Scientist: What is the target, and where does the binder sit on it?

Colleague: It is an inhibitor-like protein from lamiid plants, possibly a single domain. The site spans a strand, the following loop and neighboring residues. All structures and binding effects here are computed, not measured.

Scientist: The target sequence is: MSLRIPYPPCVSGLSSDGDICGTGYKSVWPNTLGMDGKQAKEIIEKDNPLVTGVIISPGFYVSHDFCCNRVWVFVDKHHKVSVVPKVG

The starting 94-residue minibinder is: HIRIELNGIRSVEEVQERVYDFKVDLDEKDERLLDLFYDILEEREVMIVPYLSKKSGLYVLEVRPRDPNRPLDLSREEERILREVLRRFKEFVQ

Predicted starting complex, target first:
């Protein structure tokens, strides 16, 4: 079976606080706040072809590393984006 | 220790996809249980930590306090609820 892996490994930046990904693509999505999580993920991945949006359910810990190829999409219990998504 | 090991999961991102489907399924079957689960996470400031166990090679979901310096201070009933939801999730994923 040939599977595409939708969750690429982390491409780390220089530090946990500040990373210079330097891609030229969009890196923050304030306009997705309150949007359905799946819809937000689609917009994010369309706007930046180098990232994978990862929807995070309430109560889950996420790593505190910084990844140039990742956007955490935090959602509330109604599956609405609750924190402005950004690369990291 | 409140934790489960998951077979057939290949990444933290995959855990989150299965969590989404599971919460929809659980809400249809037992909405009250899901509400209690969320209440416990918020009121007791605990979180679900997904990680890859190097010992077993399996992904794990473990309940931890958000403040690592505080003990996990759950009542017996709260612990039962968290364990039941995690048990159901494990069955759902297999």
């Amino acid at each position: 079976m040939s599977l595409r892996i939708p969750y690429p490994p982390c491409v780390s930046g220089l530090s946990s606080d500040g990373d210079i990904c330097g891609t030229g693509y969009k890196s923050v999505w304030p306009n997705t706040l309150g949007m359905d999580g799946k819809q937000a993920k689609e917009i994010i991945e369309k706007d930046n072809p180098l990232v994978t949006g990862v929807i995070i359910s309430p109560g889950f810990y996420v790593s505190h590393d910084f990844c140039c190829n990742r956007v955490w999409v935090f959602v509330d219990k109604h599956h609405k984006v609750s924190v402005v998504p950004k690369v990291g | 220790h409140i934790r489960i090991e998951l077979n057939g999961i290949r990444s933290v991102e995959e855990v989150q996809e299965r969590v989404y489907d599971f919460k929809v399924d659980l809400d249809e079957k037992d909405e009250r249980l899901l509400d209690l689960f969320y209440d416990i996470l918020e009121e007791r400031e605990v979180m679900i930590v997904p990680y890859l166990s190097k010992k077993s090679g399996l992904y794990v979901l473990e309940v931890r306090p958000r403040d690592p310096n505080r003990p996990l201070d759950l009542s017996r009933e709260e612990e039962r609820i968290l364990r039941e939801v995690l048990r159901r999730f494990k069955e759902f994923v297999q």

How do they meet?

Colleague: The binder's first helix lies across the site. Its second strand pairs with the target loop, I48 making backbone hydrogen bonds to target G59 and Y61.

Scientist: What does Y20W+V49A do, in that helix and strand?

Colleague: The modelled interface deteriorates. Y20 packs against target K38 and H79, whereas tryptophan keeps only H79. The smaller A49 still touches target Y61. Either replacement could be responsible.

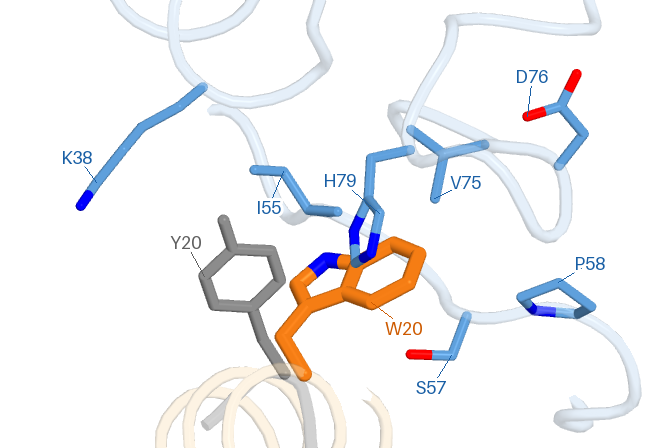
Y20W near target K38 and H79, with the old side chain gray, the new orange and target residues blue. The close-ups each come from a single predicted structure, whose polar contacts are dashed; the text goes by what most predictions agree on, which may be fewer bonds.

Scientist: And E14D+Q16I, both in the first helix?

Colleague: Computed binding goes down. D14 gains target Y7. I16 keeps target I56 and adds V54, but gives up glutamine's contacts with I55 and F60 and its hydrogen bond to the S57 backbone. Those losses may outweigh the gains.

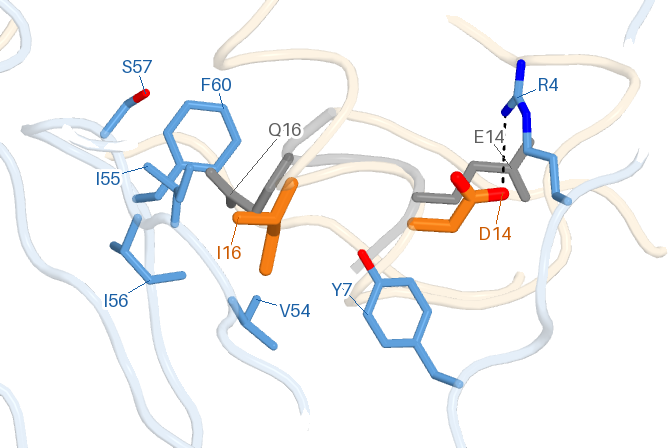
E14D+Q16I with target Y7, V54, I56, S57 and F60.

Scientist: What about R10K, in a loop?

Colleague: Predicted binding is essentially unchanged. Neither positive side chain contacts the target steadily.

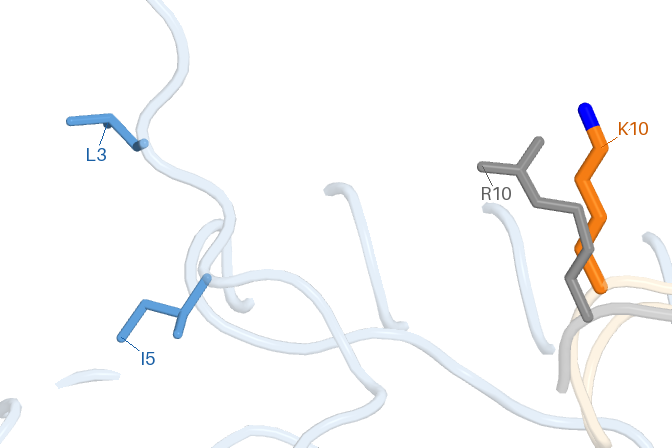
R10K with target L3 and I5.

Scientist: R10Y+P50F?

Colleague: The modelled interaction gets far weaker, and the binder has no reliable placement. P50, in the second strand, normally rests on target F60. Phenylalanine might crowd that spot, though R10Y could contribute.

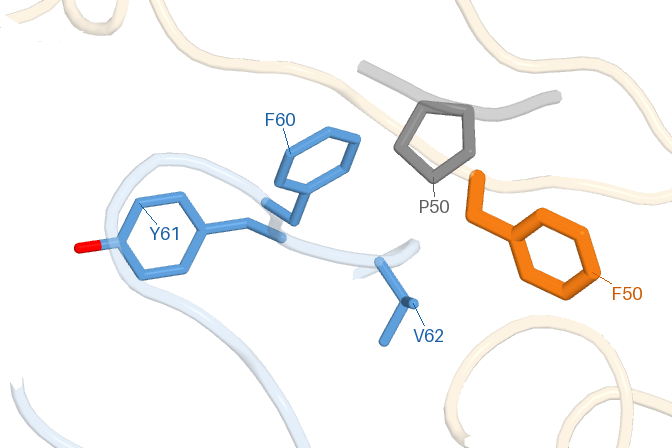
P50F with target F60, Y61 and V62.

Scientist: How does L41F+P50S fare?

Colleague: It is predicted to bind more weakly, again with an uncertain position. L41, in the second helix, only grazes target P58 and G59 in the baseline. Both mutants lacking P50 suggest that its rigid ring matters, but neither isolates it.

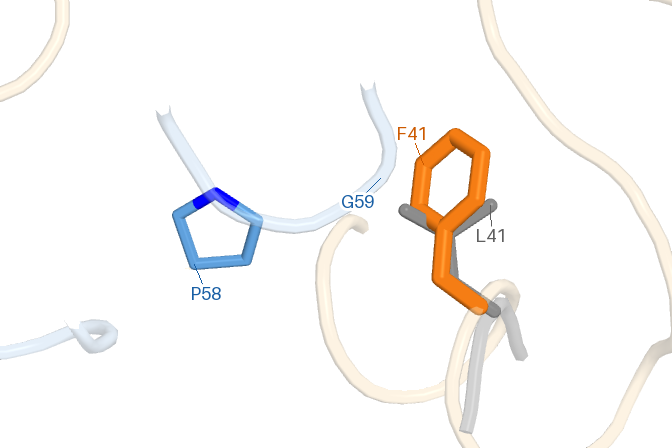
L41F with target P58 and G59.

Scientist: M47F, in the second strand?

Colleague: Computed binding holds about level. Either hydrophobic side chain packs against target Y61. Elsewhere, the binder gains contacts with target V75 and S57 while Q16 loses its hydrogen bond.

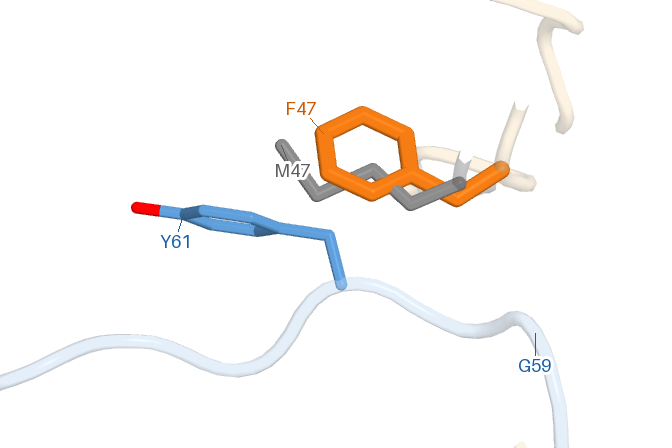
M47F with target G59 and Y61.

Scientist: What happens with R3L+Q16H?

Colleague: The modelled interface improves, and this mutant becomes the baseline. Position 3, in the first strand, has no steady target contact either way. Like isoleucine, H16 touches target V54 and I56 and loses I55 and the S57 bond, but it keeps F60, which may suit a flat ring. Binder E13 also reaches target P8, and binder D27 hydrogen-bonds to target H79. Neither replacement can be credited alone.

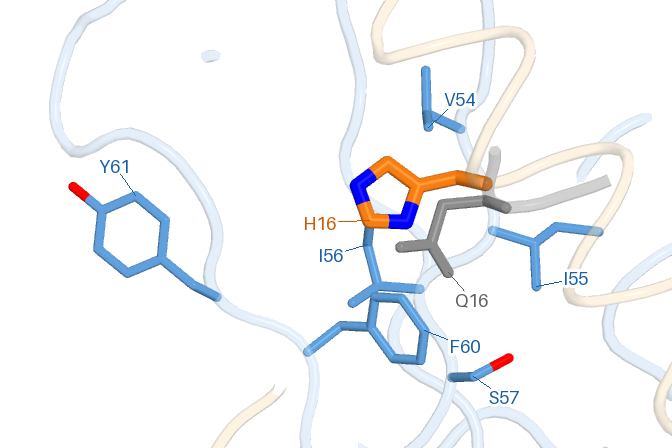
Q16H with target V54, I56, S57 and F60.

Scientist: V19A, a turn along the helix?

Colleague: Computed binding goes up, so A19 is carried forward. It touches target F60, as valine does. Binder Y20 gains target V75, while binder K23 leaves target H79 and hydrogen-bonds to the P58 backbone. Losing valine's branching, which is awkward in helices, may let the helix settle.

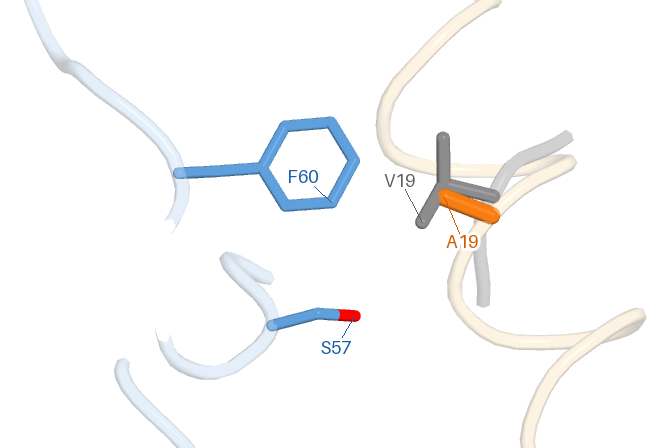
V19A with target S57 and F60.

Scientist: And K23N, another turn along?

Colleague: This mutant is predicted to bind more tightly and becomes the baseline. Lysine's packing on target S57 and bond to P58 give way to a hydrogen bond with S57. A short amide may make that polar contact with less loss of flexibility.

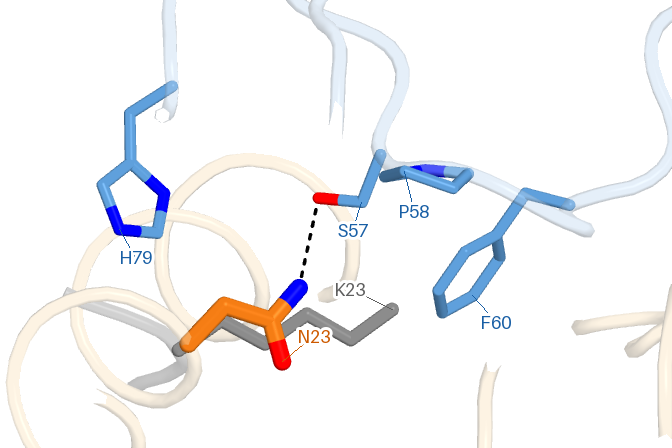
K23N with target S57, P58, F60 and H79.

Scientist: R66K, in a loop?

Colleague: The modelled interaction stays much the same. Arginine only brushes target G59, so little is lost when lysine makes no steady contact.

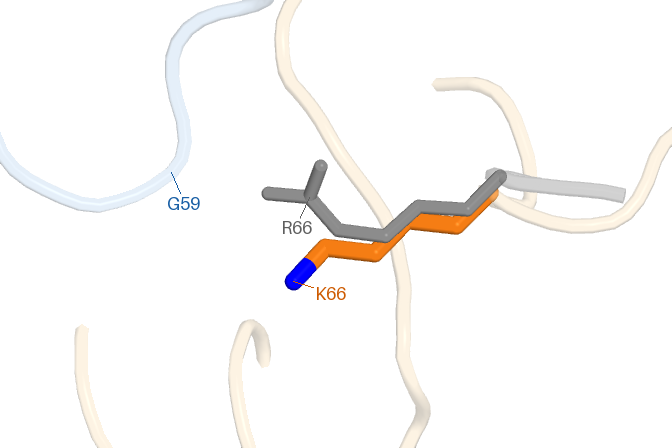
R66K with target G59.

Scientist: What about E17L+E45K?

Colleague: The modelled interaction gets stronger, and both replacements join the baseline. Neither glutamate has a steady target contact, nor does K45 in its loop. L17, however, packs against target K41, plausibly along its hydrocarbon stem. Binder E13 gains a salt bridge to K41 and packing on target T52, while Y20 trades a hydrogen bond with target D36 for one to the G37 backbone. The contacts point toward L17, though K45's altered charge could help.

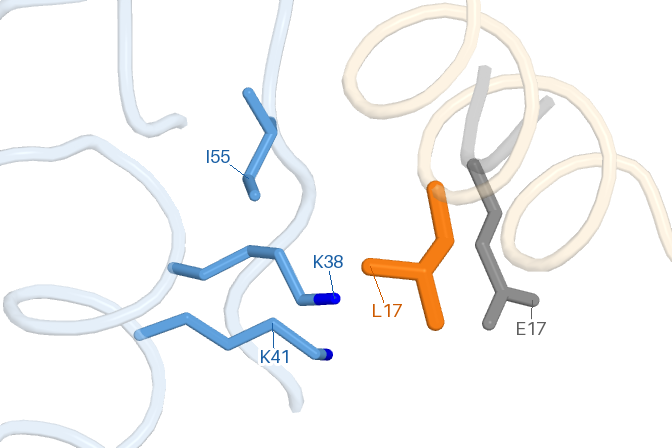
E17L with target K38, K41 and I55.

Scientist: L17Q+L41N?

Colleague: The modelled interface deteriorates. Polar Q17 only skims target K38 and K41, and Y20 loses its bonds to the target G37 and H79 backbones, returning to D36. That fits a hydrophobic preference at 17. N41 remains marginal to the interface, but could disturb the binder's own packing.

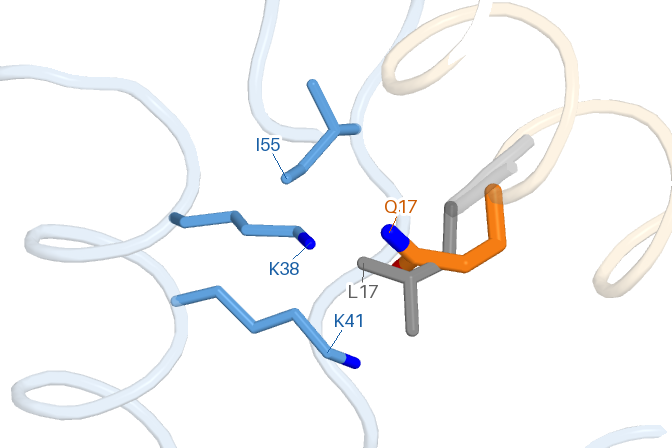
L17Q with target K38, K41 and I55.

Scientist: What does Y20E do?

Colleague: Computed binding goes down sharply. Tyrosine packs against target G37, K38, I55, V75 and H79. Glutamate keeps only I55 packing and a hydrogen bond to H79. Binder E13's salt bridge and D27's hydrogen bond also vanish. A carboxylate seems a poor substitute for the ring in this partly hydrophobic pocket.

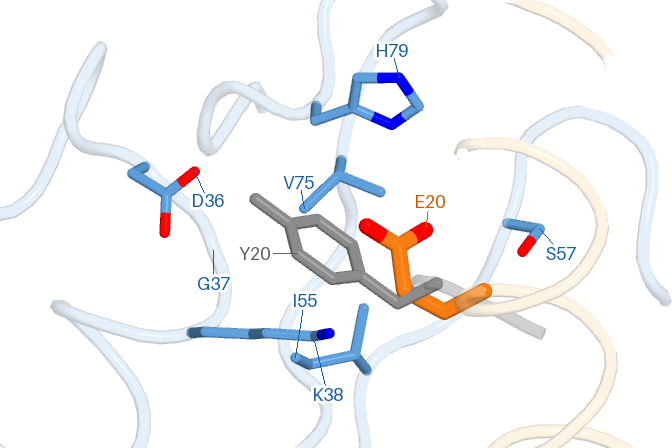
Y20E with target G37, K38, I55, V75 and H79.

Scientist: E13D+L17M?

Colleague: Predicted binding hardly moves. Methionine packs on target K41 as leucine does. D13 keeps the K41 salt bridge and target T52, but loses V54 and lies near the like-charged target E45. Binder H16 picks up target I55.

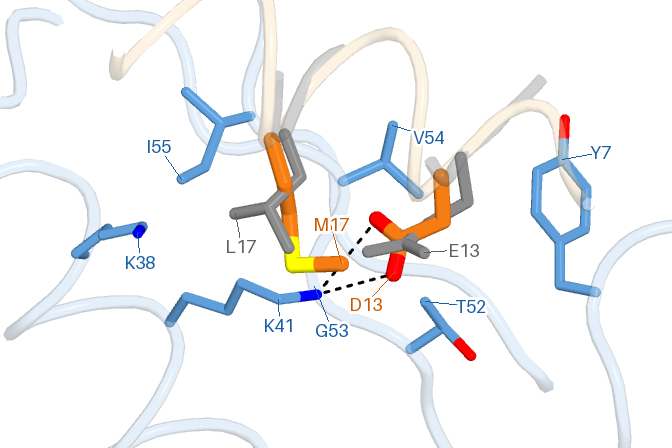
E13D+L17M with target K41, T52 and V54.

Scientist: And Y20F+R66K?

Colleague: The modelled interface is about as good as the baseline's. Phenylalanine loses tyrosine's hydrogen bonds but keeps its packing, and K66 again has no steady contact. The ring appears to matter more than the hydroxyl.

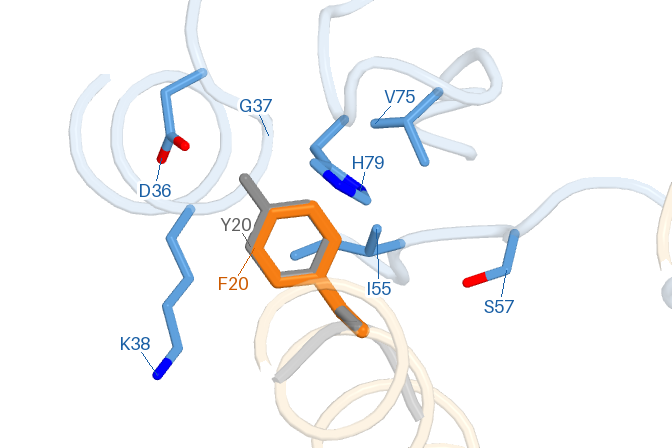
Y20F with target G37, K38, I55, V75 and H79.

Scientist: What about A19W?

Colleague: Computed binding is roughly unchanged. Tryptophan also packs on target F60, while binder N23 loses its bond to target S57. Small size therefore cannot by itself explain alanine's advantage over valine.

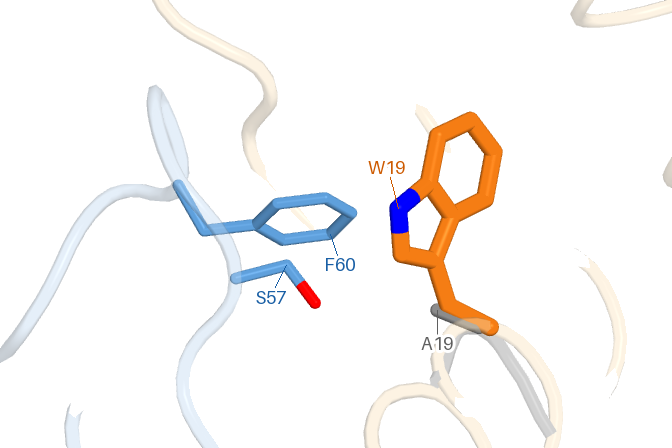
A19W with target S57 and F60.

Scientist: Which design comes out best overall?

Colleague: The one carrying R3L+Q16H+E17L+V19A+K23N+E45K. It is predicted to bind far more tightly than the start, with a confidently modelled interface.

Its sequence is: HILIELNGIRSVEEVHLRAYDFNVDLDEKDERLLDLFYDILEERKVMIVPYLSKKSGLYVLEVRPRDPNRPLDLSREEERILREVLRRFKEFVQ

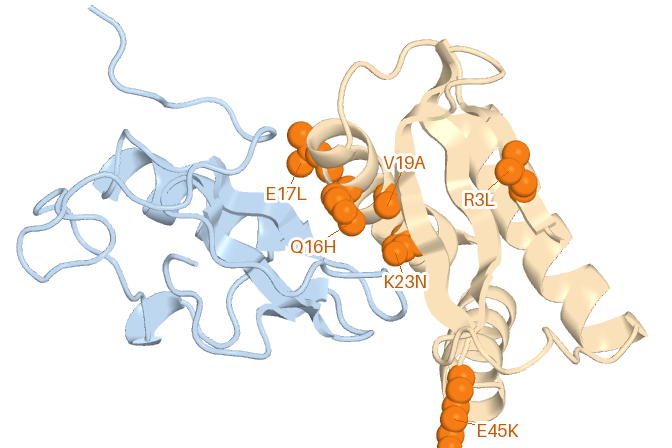
The final complex, with the target pale blue, the binder pale orange and side chains that differ from the start as orange spheres.

Scientist: So what does this target want from a binder?

Colleague: The predictions favor tyrosine or phenylalanine at binder position 20, filling the pocket around target I55, V75 and H79. Beside target K41, they favor an acid at 13 and leucine or methionine at 17. Around target F60 they favor histidine at 16 and alanine or tryptophan at 19, with asparagine at 23 near target S57. The best model also pairs binder D21 and D27 with target K38 and H79, and retains I48's backbone pairing, P50 against target F60 and a hydrophobic residue at 47 against target Y61.

They argue most clearly against glutamate at 20. Replacing P50, or using tryptophan at 20, isoleucine at 16 or glutamine at 17, also looks unfavorable, though each comes paired with another replacement.